A minibinder for a MerR-type helix-turn-helix protein

The surface covered by this binder was mostly helical, with hydrophobic side chains set among charged ones and a few stretches of exposed loop backbone. It belonged to an HTH merR-type domain-containing protein from Pseudomonadota. Every structure and binding outcome here came from a predictive model, and none was measured in an experiment.

The target sequence: MRIGELANLSGLTASRIRFYEAAGLISAVERKANGYRDYSPDAVWILEIIASAQRAGFSLDQIRHLLPLGSGNWQHDELLDALKRKVDEIEDMQRRLKQNKAHLLAAIRSIENRPADMPCSDRTKWVLDRLREEGAVEPARGKTRRAAAR

The starting design, a 94-residue minibinder: GELEEIFEELMDQFDRGVDELEEAIERLREALRDPDVRYNALAVRQYRVDILTAFVKAAIPFAVIYFELADPYPGRTARALRRLLRALEEYERL

Folding the sequences together gives this model.
Amino acid sequence: MRIGELANLSGLTASRIRFYEAAGLISAVERKANGYRDYSPDAVWILEIIASAQRAGFSLDQIRHLLPLGSGNWQHDELLDALKRKVDEIEDMQRRLKQNKAHLLAAIRSIENRPADMPCSDRTKWVLDRLREEGAVEPARGKTRRAAAR
Amino acid sequence: GELEEIFEELMDQFDRGVDELEEAIERLREALRDPDVRYNALAVRQYRVDILTAFVKAAIPFAVIYFELADPYPGRTARALRRLLRALEEYERL
Repeated sequence: MRIGELANLSGLTASRIRFYEAAGLISAVERKANGYRDYSPDAVWILEIIASAQRAGFSLDQIRHLLPLGSGNWQHDELLDALKRKVDEIEDMQRRLKQNKAHLLAAIRSIENRPADMPCSDRTKWVLDRLREEGAVEPARGKTRRAAAR
Repeated sequence: GELEEIFEELMDQFDRGVDELEEAIERLREALRDPDVRYNALAVRQYRVDILTAFVKAAIPFAVIYFELADPYPGRTARALRRLLRALEEYERL
């Protein structure tokens, strides 16, 4: 089939299909004398696998190990290890987002709950001390060596 | 005195956070030119988490300056805020 029909059946743009072809993940079956590229019907499900794996966060090099036509064959253990690594990457991202949220909430709580009967300069120091305790701001520069030893 | 030292420390932390933010935004812009990254949703999300992390590093010291310090240097504070807003406008275009 031609690239236009392949794009329609796979739900991908022609440019995305050409990108995968240039990356060696799919090949035209034959190039005709008029410059047409002709693709096997199997290309539809191969493109579905490539696009799904890429959407799931796999690199093109990792995807090549899934497809016997574009690269070496994946063994079962290599695929399982790659999936486990993707879970670890997602968990690391979740941890970073939770930390960002916690830092913002600490800042909000410290500003909202500052003692109303303090002078402004004392309230500023109070807020900073709370934020430093939570790790939401850096320690005071150049003055904390002795405090850290305690 | 001491309030000026606190202001300088917070402004330094803000400036470092905005430096990191600008660099993270540029990294995403360059990464989106590569189809191997652009179509990899998890990779793009990692770049966006880096951007958010840098924003938080800048936003917290700025909030302390804004809410807790009488603005002793309104020209510097306004310039700093404009720099942050310019970076966020660049990010929104991505």

The binder's first helix lay along the target from Ser121 onward. Its second helix and the following loop met the target's Phe19, Gly57 and Leu60, while its third helix ran past the target's Met93, Leu104 and Ile111. A script chose the edits, and each variant was built on and compared with the best design so far.

1. Q13H+D50E was disfavored by the calculation. The binder's Gln13 had hydrogen-bonded to the backbone of the target's Glu138, whereas histidine rested against that residue and Val137 without the bond. The binder's Asp50 had formed a salt bridge with the target's Arg96, which the longer glutamate hardly contacted despite carrying the same charge. Either loss could have explained the result.

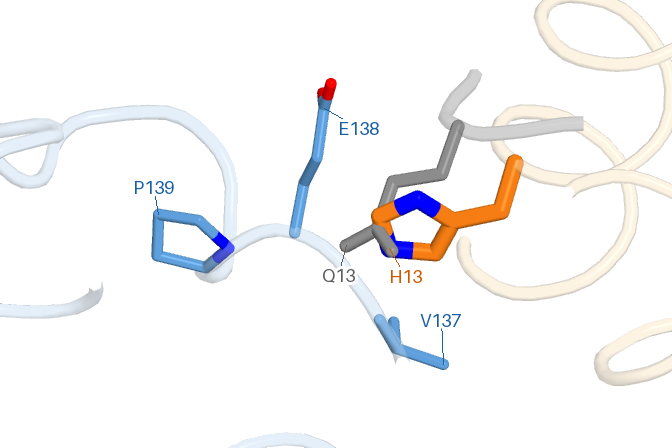
Q13H beside the target's Val137, Glu138 and Pro139, with the old side chain in gray, the new one in orange and target residues in blue. The close-ups each come from a single predicted structure, whose polar contacts are dashed; some don't hold up in repeat predictions, and the text doesn't count them.

2. P35L+D36R+R45I gave a far poorer predicted binder. The original proline had touched the target's Phe19, the aspartate had hydrogen-bonded to its Leu60 backbone, and the arginine had lain against its Met93. The model could not place this variant reliably. One plausible cause was position 36, since an arginine side chain cannot accept a hydrogen bond as aspartate does.

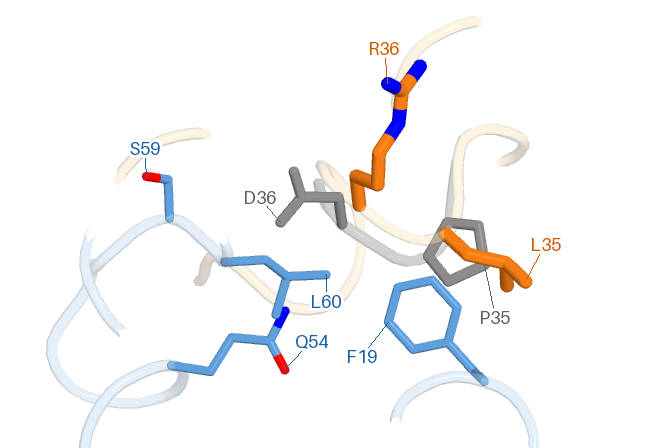
D36R and P35L, laid onto the earlier design's pose, near the target's Phe19, Gln54, Ser59 and Leu60.

3. R16K+L42K+F67Y was much less likely to bind, by the model. Beforehand, the binder's Arg16 had paired with the target's Glu138, Leu42 had nestled against the target's Gly57, Ile90 and Met93, and Phe67 had met the target's Ile111. No trustworthy arrangement emerged afterward. Putting a charge in leucine's nonpolar surroundings may have been costly, though that edit was not tested alone.

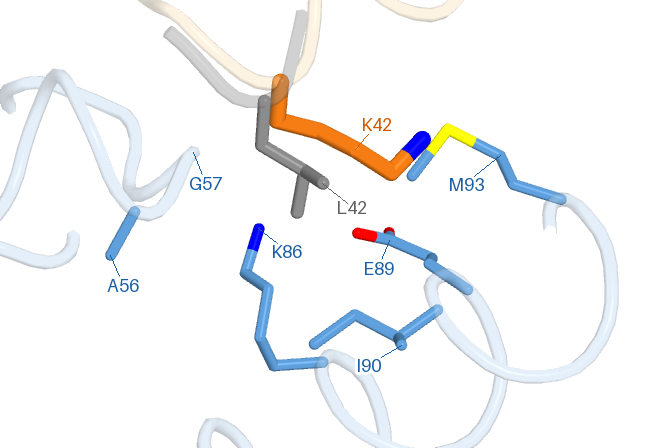
L42K among the target's Gly57, Lys86, Glu89, Ile90 and Met93.

4. Q46V+I60T was computed to be unfavorable. The binder's Gln46 had leaned on the target's Met93, and its Ile60 on the target's His103, Ala107 and Val137. Threonine, smaller and more polar, probably suited that partly hydrophobic site less well, but the variant's placement was too uncertain to show new contacts.

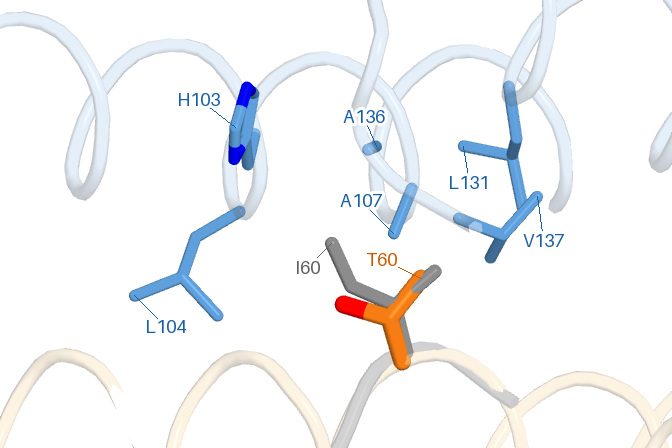
I60T with the target's His103, Leu104, Ala107, Leu131 and Val137.

5. Q13Y+R45A was favored by the calculation, and both edits were carried forward. Tyrosine kept glutamine's hydrogen bond to the target's Glu138 backbone, added bonds to its Arg132 and Pro139 backbone, and lay against its Val137. Alanine still touched the target's Met93, as arginine had. A ring tipped with a hydroxyl can both pack and hydrogen-bond, which made tyrosine the likelier contributor, although the edits were never separated.

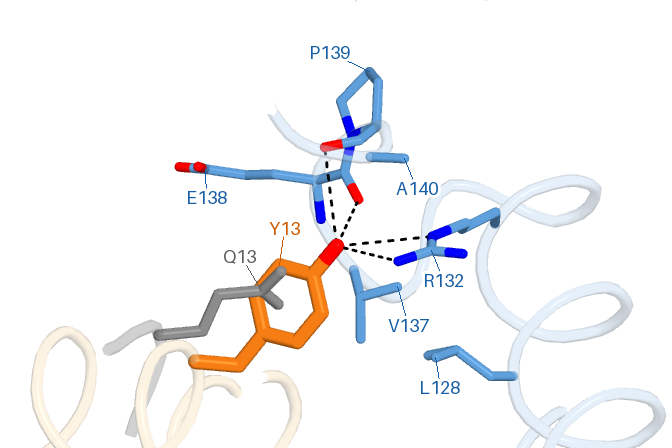
Q13Y alongside the target's Arg132, Val137, Glu138 and Pro139.

6. With V56E+V64I, the design became a poorer predicted binder. The binder's Val56 had sat against the target's Asn100 and Leu104; glutamate met His103 and Leu104, bringing a charge beside a hydrophobic side chain. Position 64 touched the target's Val127 either way. Elsewhere, contacts with the target's Leu131 and Ile111 disappeared, suggesting that the third helix fitted less well.

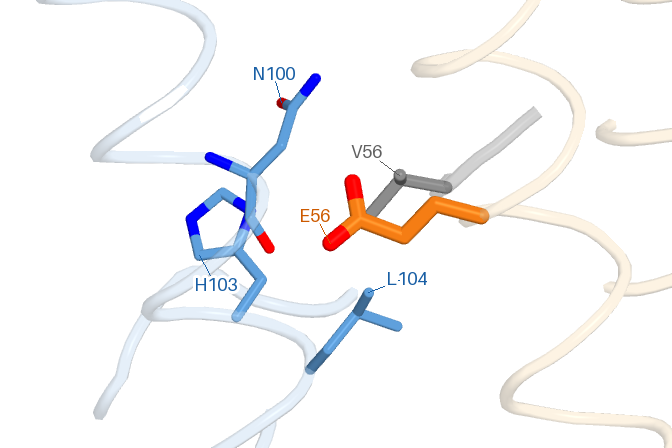
V56E facing the target's Asn100, His103 and Leu104.

7. The calculation strongly disfavored P35I+L42M+A63S. Isoleucine kept proline's contact with the target's Phe19, methionine traded leucine's contact with the target's Lys86 for Ile90, and serine, like alanine, only grazed the target's Ile111. Farther away, the binder's Glu2 lost its salt bridge to the target's Lys125. Such modest shifts did not readily explain so large a decline.

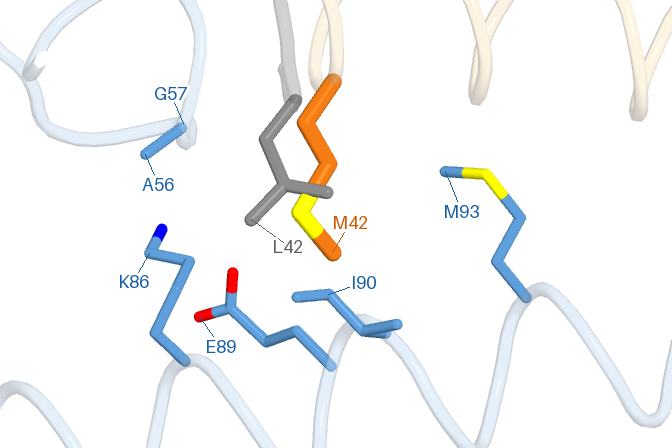
L42M near the target's Gly57, Lys86, Glu89, Ile90 and Met93.

8. L3V+L42A+T53E made binding less likely, by the model. Valine largely gave up leucine's contact with the target's Ser121, and alanine scarcely reached the target's Gly57 and Met93. At position 53, a hydrogen bond to the target's Asn100 gave way to a salt bridge with its Arg96. The new charge pair apparently did not make up for what was lost.

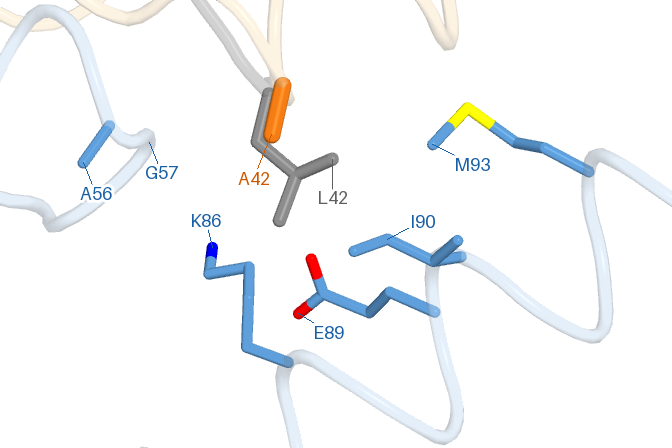
L42A with the target's Gly57, Lys86, Glu89 and Met93 around it.

9. A41P produced a better predicted binder and was kept. At the start of the binder's third helix, alanine had only brushed the target's Gln54 and Arg55. Proline settled against that arginine, and the backbone of the binder's Pro35 gained a hydrogen bond to that glutamine, though a salt bridge to the target's Arg141 was lost. Proline often suits a helix's first turn, so it may also have steadied this corner.

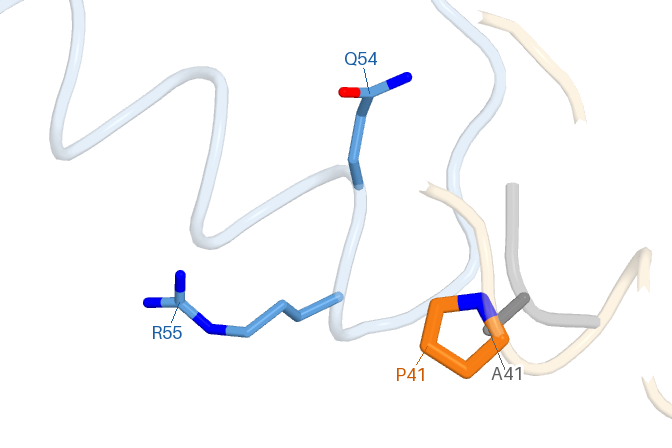
A41P next to the target's Gln54 and Arg55.

10. N40L+D50W was computed to be highly unfavorable. From its loop, the binder's Asn40 had hydrogen-bonded to the target's backbone at Gly57 and Phe58, while the binder's Asp50 had paired with the target's Arg96. The model found no dependable fit for the variant. Neither replacement side chain could reproduce those polar interactions, a likely reason for the outcome.

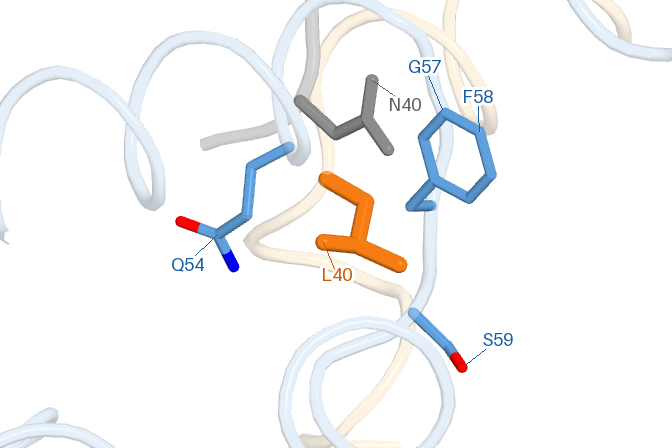
N40L by the target's Gln54, Gly57, Phe58 and Ser59.

11. E5Q+I60V was a poorer predicted binder. Position 5 made no lasting contact before or after. The binder's Ile60 had reached the target's His103, Leu104, Ala107 and Leu131, but valine, one carbon smaller, retained only Ala107 and Leu131. The binder's Tyr13 also lost its bond to the target's Arg132. Together with the earlier threonine, this suggested that the site preferred isoleucine's full bulk.

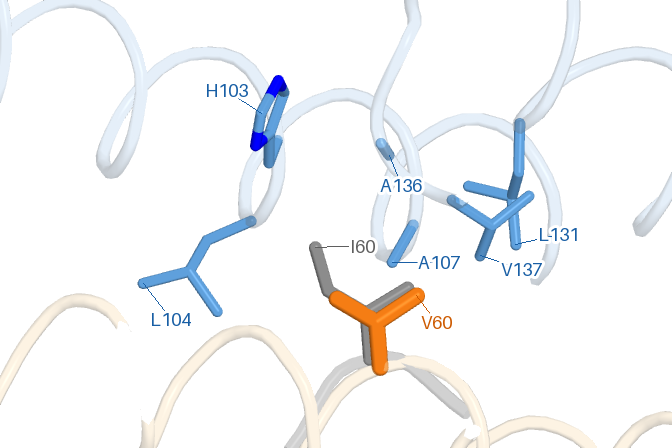
I60V amid the target's His103, Leu104, Ala107 and Leu131.

12. I6L+L52T+E92A was more likely to bind, by the model, and became the best design so far. Leu6 of the binder kept isoleucine's contacts with the target's Ser121, Thr124 and Lys125. The binder's Thr52 rested on the target's Leu97, which leucine had merely skimmed, and position 92 had no stable contact either way. The binder's Leu10, Leu42 and Val49 also gained hydrophobic contacts, so the fit may have improved broadly, with no single edit earning the credit.

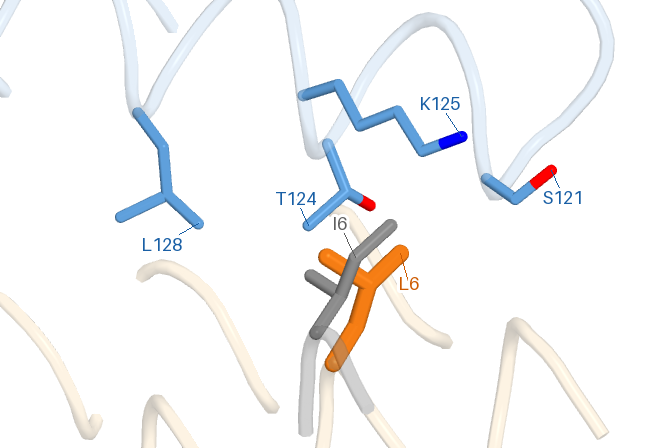
I6L beside the target's Ser121, Thr124, Lys125 and Leu128.

13. The calculation disfavored Q46L+L69Y. Both positions kept their partners on the target, Met93 and Thr124 respectively. The binder's Ala45 slipped off that methionine, and contacts shifted at the start of the first helix, but nothing here clearly accounted for the result.

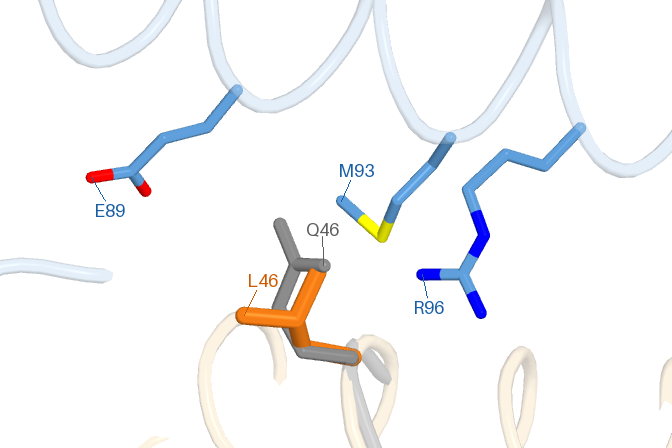
Q46L opposite the target's Glu89, Met93 and Arg96.

14. D36V, on its own, gave a far poorer predicted binder. Aspartate had hydrogen-bonded to the backbone of the target's Leu60; valine could not, and touched the target's Phe19 instead. The binder's Pro35 and Asn40 also lost their bonds to the target's Gln54, Gly57 and Phe58. Asp36 therefore seemed to hold a local polar network together, consistent with the earlier variant carrying arginine there.

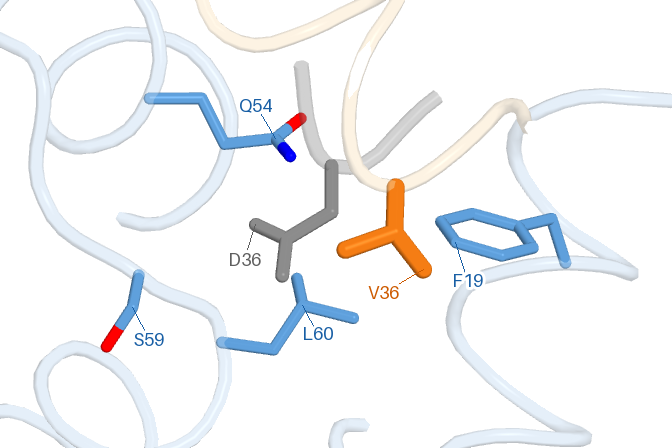
D36V near the target's Phe19, Gln54, Ser59 and Leu60.

15. Q46R left predicted binding about the same and was not adopted. Arginine preserved glutamine's contact with the target's Met93 and added a salt bridge to its Asp92, but also came close to its positively charged Arg96. Attraction and repulsion may have roughly cancelled.

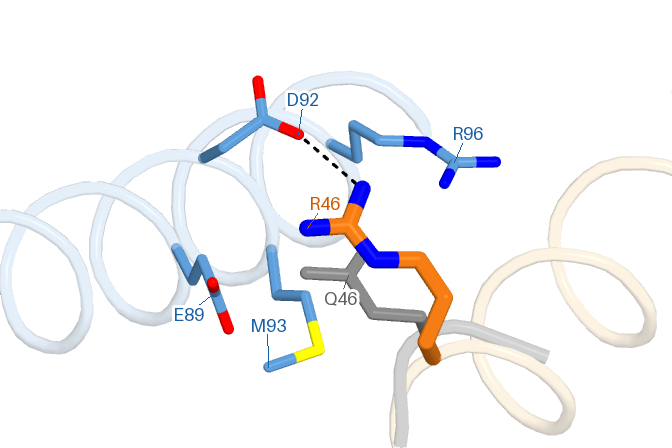
Q46R with the target's Glu89, Asp92, Met93 and Arg96.

16. L42W was computed to be unfavorable. Tryptophan retained leucine's contacts with the target's Gly57 and Ile90, reached its Lys86 and hydrogen-bonded to its Ala56 backbone. However, the binder's Asn40 lost its bond to the target's Phe58, and the first helix lost some packing. The large ring may have gained its own contacts at the expense of the wider fit.

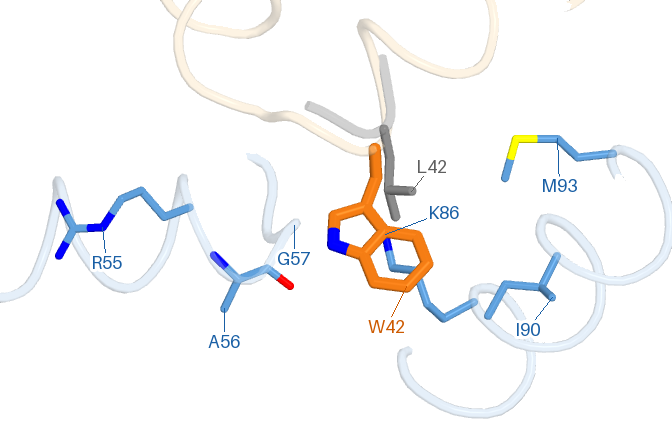
L42W among the target's Ala56, Gly57, Lys86 and Ile90.

The best design overall was variant 12, which carried I6L+Q13Y+A41P+R45A+L52T+E92A. It was a far better predicted binder than the starting design, and the model was confident of its interface.

Its sequence: GELEELFEELMDYFDRGVDELEEAIERLREALRDPDVRYNPLAVAQYRVDITTAFVKAAIPFAVIYFELADPYPGRTARALRRLLRALEEYARL

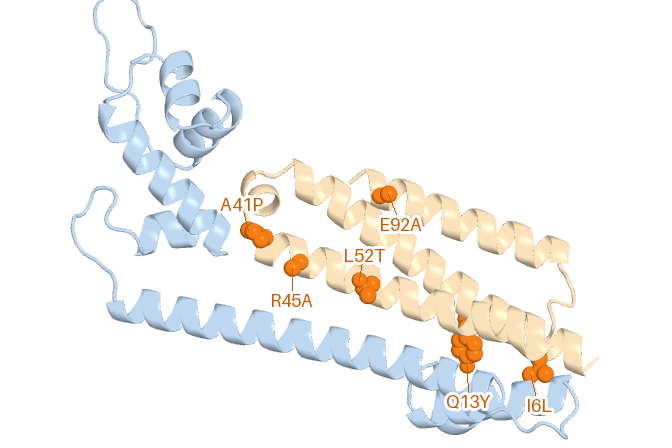
The whole final complex, with the target in pale blue, the binder in pale orange and side chains that differ from the start as orange spheres.

So what did this target want from a binder? At its loop from Gly57 to Ser59 and the adjoining Leu60, the predictions favored short polar side chains that bonded to backbone, the binder's Asp36 and Asn40, followed by Pro41 to begin the next helix. Single edits supported Asp36 and Pro41 directly.

Along the binder's third helix, they favored medium-sized hydrophobic side chains at Leu42, Val56 and Ile60, with Asp50 and Thr53 serving the target's Arg96 and Asn100. On the first helix, the favored designs had Tyr13 both packing and hydrogen-bonding around the target's Glu138, flanked by salt bridges. Apart from Leu42, these preferences rested on combined edits and were less certain.

The predictions argued against replacing the backbone-binding residues with hydrophobic ones, bringing charge to positions 42 or 56, shrinking Ile60, or making Leu42 much larger or smaller. An added salt bridge was not enough to improve predicted binding: the favored designs gained contacts while keeping their hydrogen bonds to the target's backbone around Gly57 and Leu60.